# Designing a minibinder against DNA-binding protein HU

The binder covered a stretch of HU where hydrophobic side chains from helices and strands lie beside strands rich in arginine and lysine. HU, here from Bacillota, is a small bacterial protein that bends DNA.

Target sequence: MANKQELVDSVAKATGLTKKDATASVDAVFASIEEALKNGEKVQLIGFGNFEVRDRAARKGRNPQTGAEIEIPASKVPAFKPGKALKEAVK

Starting binder, 89 residues: SSEFDFSGVNAKEMIKYVTMLIDAAEEGDEDKIEEILKEMAKDGNPELAKAILERIKEIKEESDPEDYADDLYDLFSEIFFEFFMSLAR

The predicted pose of the binder on its target:
């Protein structure tokens, strides 16, 4: 089972960092990704995947209760798309 | 915050199944999507699989046919993003 604590432990083991420093590093990675996405930037992690915000234009849809045409408003969708290596790793 | 609850979720299976859902959405393969959700529920994520299915039903009822596959792709890729961000908390 992967969770934040297990990720931190793995980073500390792999790097030789203390758990305190590994925790700070893991926190900084996620904070950096969030900040980049807030600014409309993509985060491309080669061999892992891409984080991005997808822009969805306003479009037509249906009210399912009445059948009437409605407008689905424009929105921003935060997204992760796995890369080839990650897809192969979880097969 | 996320509309999905990831507490207690088996992370390995989550990554596997959501990756498969993204691929199936790109192919427009609804039968495959349903099959993946059934396997996801069986492997210990029944509440998450149910929540995803309910969202798919809403999208199917609201979206024009030409937008449906893209709307599913957006849903699954957003779920994947939200899962990763839940690890930060």

All structures and binding effects below were model predictions, so experiments might show something different.

## 1. Ala11Tyr, Glu61His and Glu62Asp

Binder Ala11 touched target Ala2, both glutamates touched target Pro64, and Glu62 made a backbone hydrogen bond with target Arg62. Introducing these mutations gave no predicted shift in binding. Tyr11 reached target Asn3, Glu6 and Leu7, while His61 and Asp62 only grazed HU, so gains and losses may have cancelled. The starting design remained the current lead.

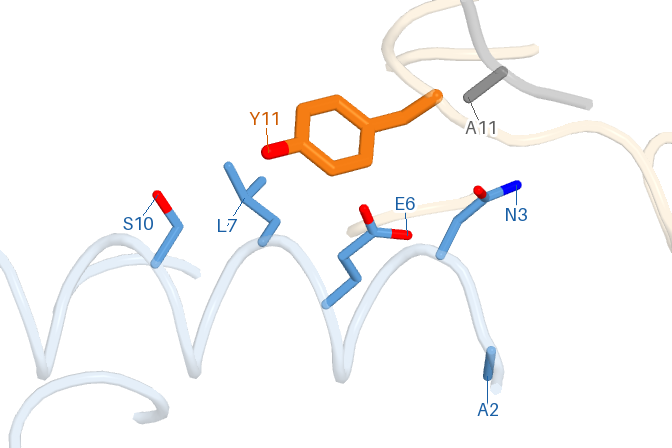
Ala11Tyr near target Ala2, Asn3, Glu6 and Leu7, with the old side chain gray, the new orange and the target blue. Only one of the repeated predictions is pictured each time, with dashes for its possible hydrogen bonds; the discussion ignores those that don't recur across predictions.

## 2. Asp70Glu

Binder Asp70, in helix 4, had no stable partner. The bottom line was improved predicted binding. Glu70 formed salt bridges with target Arg54 and Arg56, probably because its extra methylene brought the charge within reach. This became the current lead.

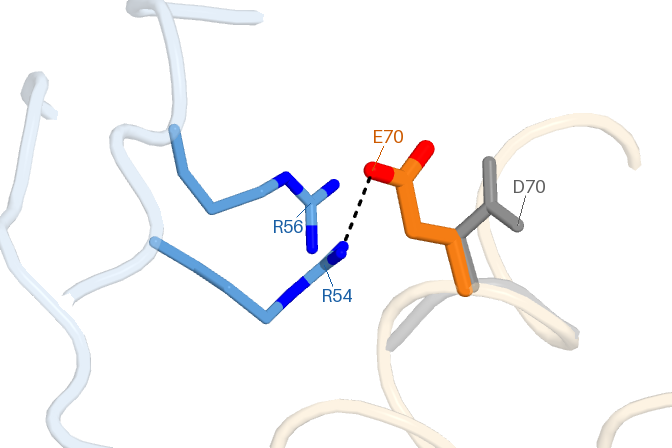
Asp70Glu with target Arg54 and Arg56.

## 3. Glu82Leu

Binder Glu82 made no lasting contact with HU. With leucine there, modelled engagement remained steady. Leu82 found no partner either, and the mutation was not kept.

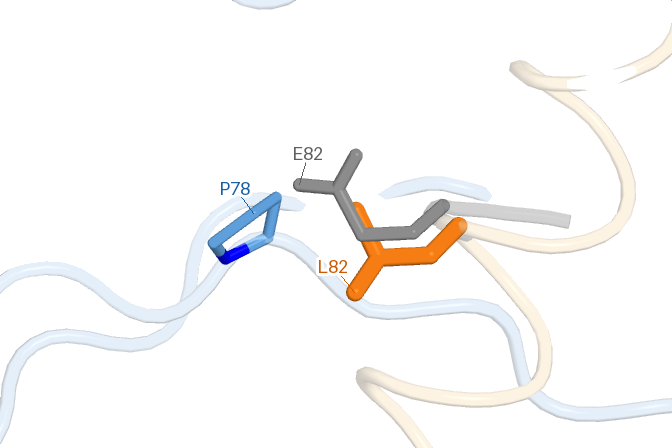
Glu82Leu near target Pro78.

## 4. Asp67Lys, Glu78Ile and Phe83Tyr

Binder Asp67 lay against target Arg59, Glu78 against target Val77 and Pro78, and Phe83 had no regular partner. These mutations made predicted binding weaker and were dropped. Lys67 lost Arg59, Ile78 retained only Val77, and Tyr83 added no contact. Lysine beside arginine may have been unfavorable, but no mutation was isolated.

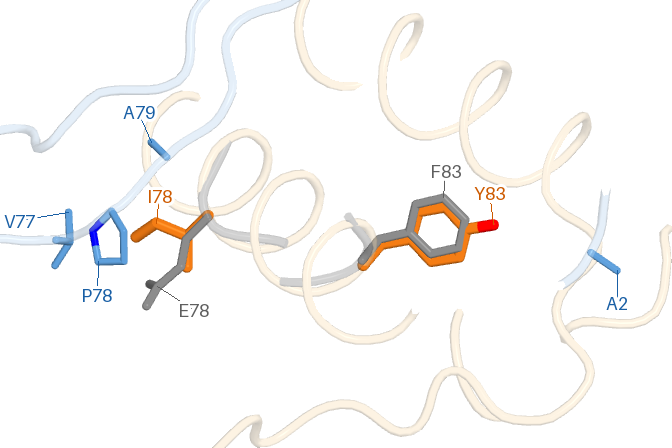
Glu78Ile and Phe83Tyr near target Ala2, Val77, Pro78 and Ala79.

## 5. Tyr73Lys

Binder Tyr73 rested against target Arg54. Introducing lysine brought a large decline in predicted binding, and it was discarded. Lys73 had no stable contact, and binder Glu26 and Glu70 lost salt bridges to target Lys81 and Arg56, respectively. An aromatic ring can lie against arginine, whereas lysine was probably repelled.

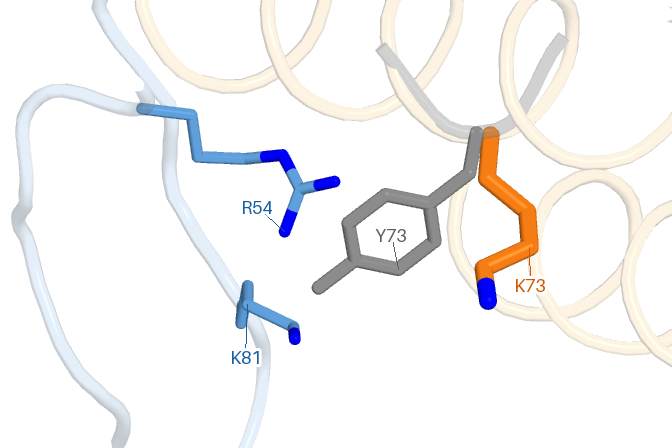
Tyr73Lys with target Arg54 and Lys81.

## 6. Ile15Val and Glu62Asp

Binder Ile15 touched target Leu86 and Val90, while Glu62 held target Arg62 and Pro64. The result was poorer predicted binding, so neither was kept. Val15 retained both partners, but Asp62 merely brushed target Ile72. Either shortening could have mattered, especially as Asp62 had appeared in variant 1 without a net penalty.

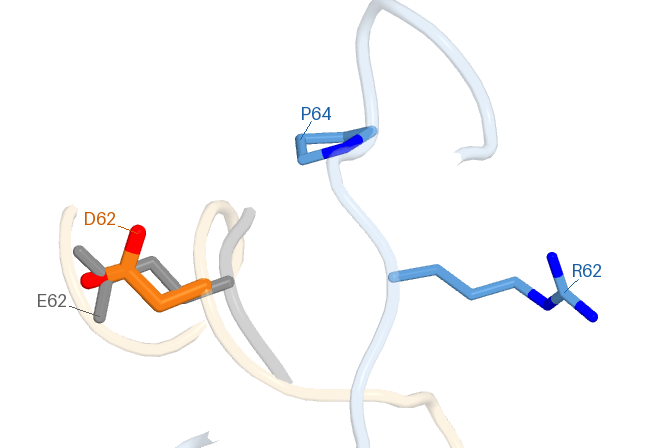
Glu62Asp with target Arg62 and Pro64.

## 7. Ser77Tyr

Binder Ser77 touched target Ala79 and shared a backbone hydrogen bond with target Phe80. With tyrosine, modelled engagement faded, and the lead was unchanged. Tyr77 kept both contacts and added target Lys81, but that lysine lost its salt bridge to binder Glu26. The bulky ring may have disturbed a close fit.

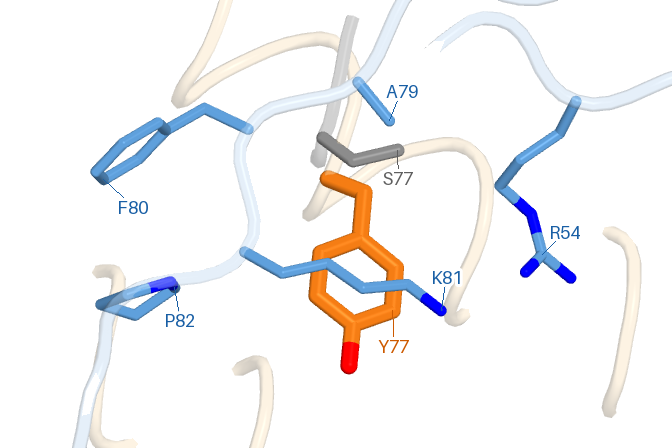
Ser77Tyr with target Ala79, Phe80 and Lys81.

## 8. Phe81Met

Binder Phe81 nestled among target Leu37, Phe51, Pro78 and Ala79. Methionine made predicted binding weaker and was not adopted. Met81 gained target Phe80 but lost Leu37, suggesting that a flexible chain filled this hydrophobic site less well than a ring.

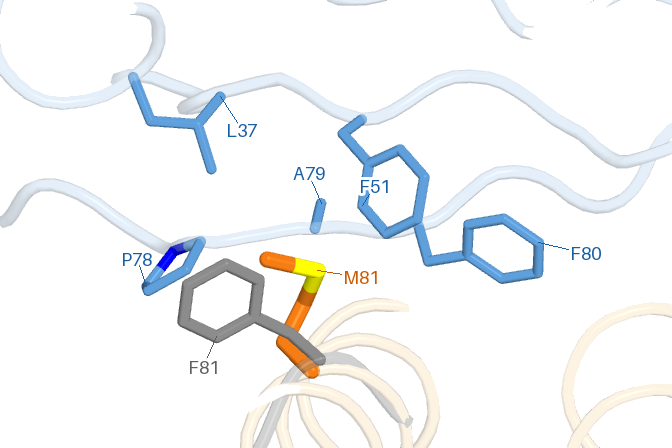
Phe81Met among target Leu37, Phe51, Pro78, Ala79 and Phe80.

## 9. Glu70Gln, Phe83Leu and Leu87Arg

Binder Glu70 paired with target Arg54 and Arg56, Phe83 lacked a stable partner, and Leu87 touched target Asn3. Introducing all three caused a steep predicted decline, and they were dropped. The binder could not be placed reliably, leaving no contacts to interpret. Removing an acid and adding a base plausibly suited this basic target poorly.

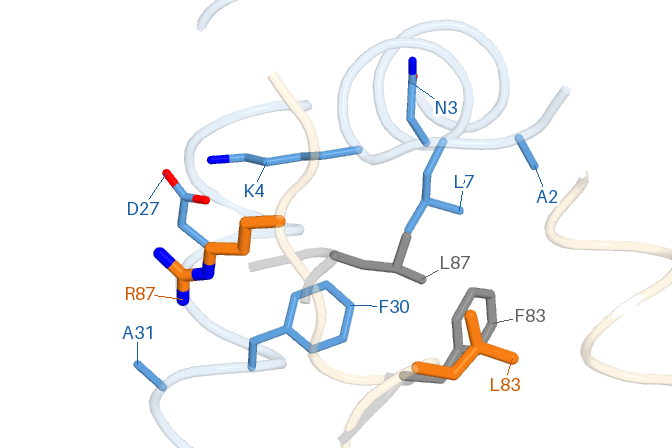
Leu87Arg and Phe83Leu near target Asn3, Lys4, Asp27 and Phe30.

## 10. Thr19Val, Asp64Ala and Ala88Val

Binder Thr19 touched target Pro82 and Lys87, Asp64 formed a salt bridge with target Arg62, and Ala88 met target Phe30. On balance, predicted binding was poorer, and the lead stood. Val88 kept Phe30, and Val19 added target Leu86 and Val90, but binder Ile15 lost both. That exchange or the missing salt bridge at Ala64 could have contributed.

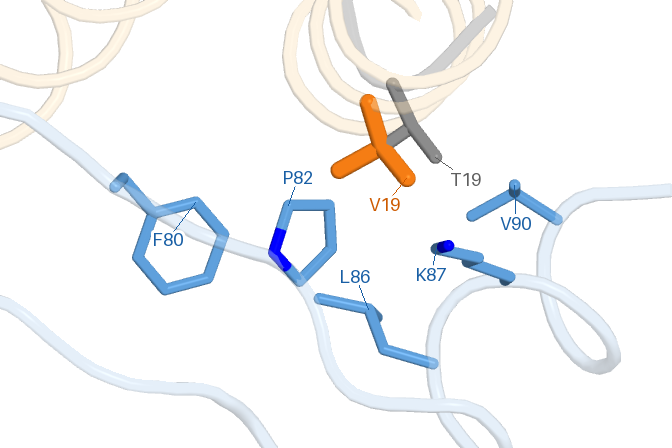
Thr19Val with target Pro82, Leu86, Lys87 and Val90.

## 11. Glu61Ala and Phe80Ala

Binder Glu61 only skimmed target Arg62 and Pro64, while binder Phe80 touched target Phe80 and Pro82. This variant's modelled engagement intensified, making it the current lead. Ala61 settled against Pro64, Ala80 retained only target Phe80, and binder Val9 and Ala11 gained backbone hydrogen bonds to target Asn3. Smaller side chains may have eased the fit, though neither was tested alone.

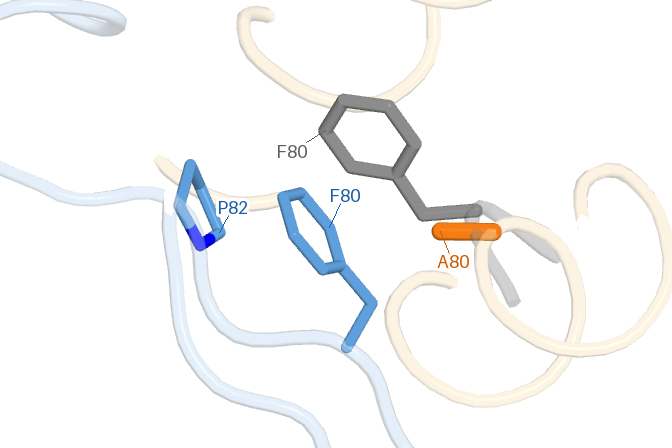
Binder Phe80Ala with target Phe80 and Pro82.

## 12. Glu62Ile, Ser77Ala and Ala88Gly

Binder Glu62 contacted target Arg62 and Pro64, Ser77 contacted target Ala79 and Phe80, and Ala88 touched target Phe30. Together the mutations made predicted binding stronger, and all entered the current lead. Ile62 kept its backbone hydrogen bond and Pro64 while adding target Ile72. Ala77 preserved its contacts, and Gly88 hardly reached HU. The extra hydrophobic packing was a plausible but unisolated cause.

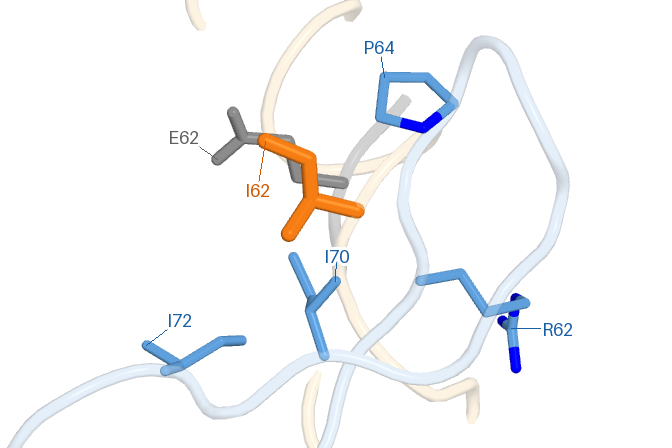
Glu62Ile with target Arg62, Pro64, Ile70 and Ile72.

## 13. Arg55Glu

Binder Arg55, in helix 3, had no steady partner on HU. Introducing glutamate gave no predicted shift, and it was not kept. Glu55 also made no contact, although binder Asp67 regained a salt bridge with target Arg59. Negative charge away from the interface apparently offered little.

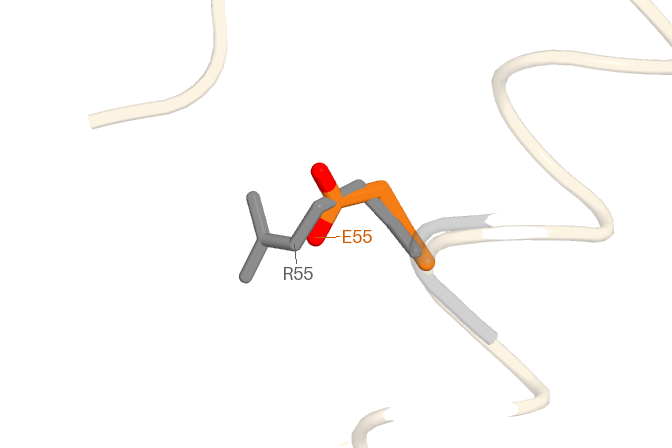
Arg55Glu, with no target residue close enough to draw.

## 14. Ile15Lys and Tyr73Gln

Binder Ile15 lay against target Leu86 and Val90, and Tyr73 against target Arg54. The outcome was much poorer predicted binding, and both were dropped. Neither new residue held a contact. Lysine probably suited the hydrophobic patch badly, while uncharged glutamine, read alongside variant 5, hinted that losing the ring itself mattered.

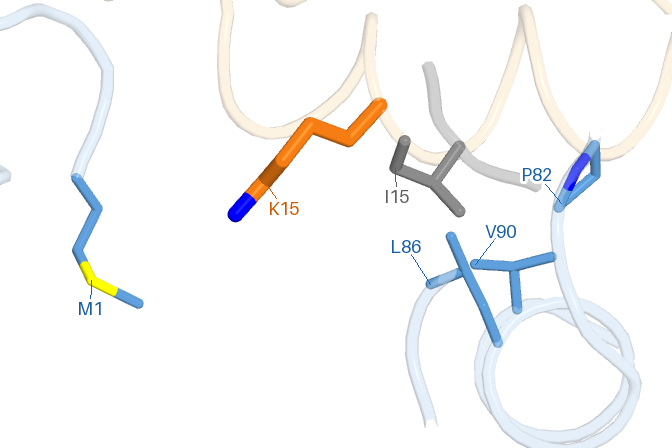
Ile15Lys near target Pro82, Leu86 and Val90.

## 15. Phe84Leu

Binder Phe84 sat among target Phe30, Ile33, Phe48 and Phe51. With leucine, modelled engagement held steady, leaving the lead unchanged. Leu84 exchanged Phe30 and Ile33 for target Phe80, suggesting that this broad hydrophobic patch allowed alternative packing.

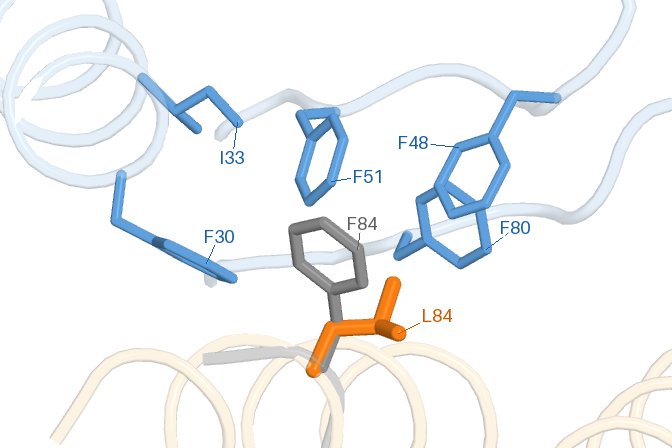
Phe84Leu among target Phe30, Ile33, Phe48, Phe51 and Phe80.

## 16. Ala77Ser and Phe84Leu

Binder Ala77 contacted target Ala79 and Phe80, while Phe84 occupied the same hydrophobic patch. The pair made predicted binding no different and was not adopted. Ser77 matched alanine's contacts, and Leu84 packed as before. Ser77Ala therefore probably contributed little to variant 12.

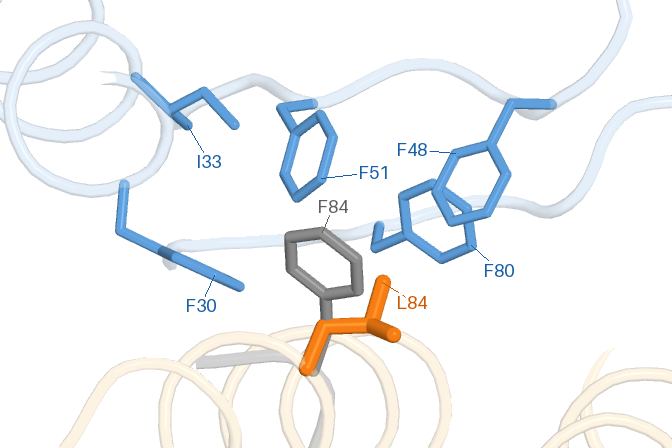
Phe84Leu, from the double mutant, among target Phe30, Ile33, Phe48, Phe51 and Phe80.

## 17. Ile15Met

Binder Ile15 touched target Leu86 and Val90. Introducing methionine produced no predicted shift, and isoleucine was retained. Met15 kept both partners and added target Phe80, apparently filling the same hydrophobic role.

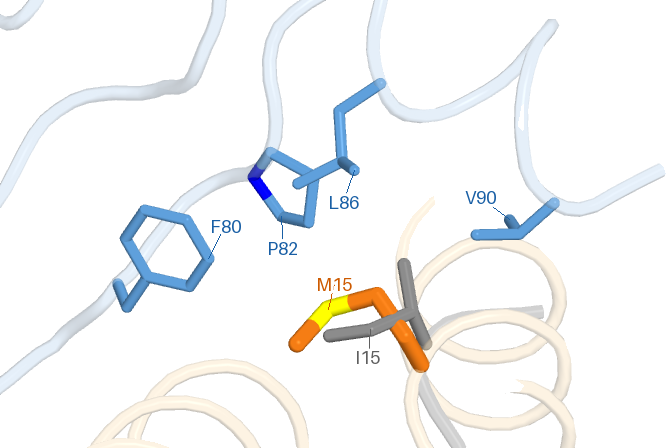
Ile15Met with target Phe80, Leu86 and Val90.

## 18. Phe84Trp

Binder Phe84 contacted target Phe30, Ile33, Phe48 and Phe51. The bottom line on tryptophan was unaffected predicted binding, so the lead stood. Like leucine, Trp84 touched target Phe48, Phe51 and Phe80, suggesting tolerance of different hydrophobic sizes.

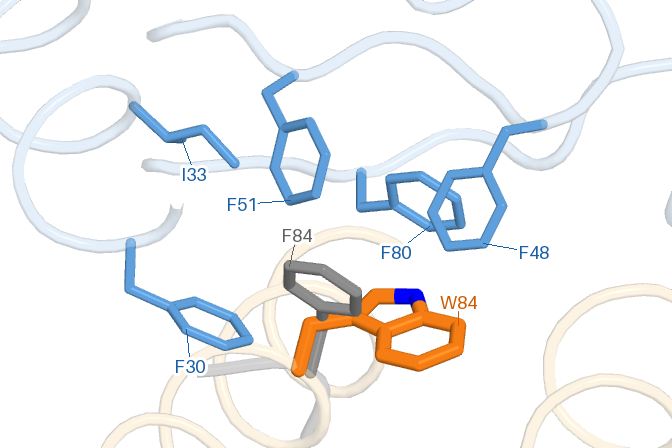
Phe84Trp among target Phe30, Ile33, Phe48, Phe51 and Phe80.

## What HU wanted from a binder

The best design was variant 12, carrying Glu61Ala, Glu62Ile, Asp70Glu, Ser77Ala, Phe80Ala and Ala88Gly. It had a confidently modelled interface and far better predicted binding than the start.

Final binder: SSEFDFSGVNAKEMIKYVTMLIDAAEEGDEDKIEEILKEMAKDGNPELAKAILERIKEIKAISDPEDYAEDLYDLFAEIAFEFFMSLGR

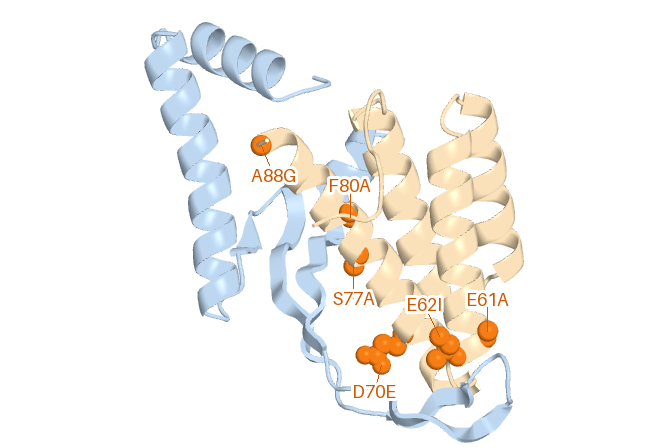
The final complex, with the target pale blue, the binder pale orange and side chains differing from the start as orange spheres.

The predictions favored a binder whose helix 4 carried most of the interface. Acidic Glu70, Asp71 and Asp74 faced target Arg54, Arg56 and Arg59, with aromatic Tyr73 against Arg54. Further along, the preference was for alanine or serine at binder position 77, phenylalanine at 81, and a sizeable hydrophobic residue at 84.

At the edges, the favored design placed isoleucine at binder position 15, where methionine served equally, against target Leu86 and Val90. Binder Ile62 met target Pro64 and Ile72, while binder Glu26, Asp23 and Asp64 paired with target Lys81, Lys87 and Arg62, respectively.

The predictions argued against replacing binder Tyr73 with lysine, putting bulk at 77 or removing the ring at 81. Less certainly, since those mutations came in groups, they disfavored charge at 15 and the loss of acids facing HU's arginines.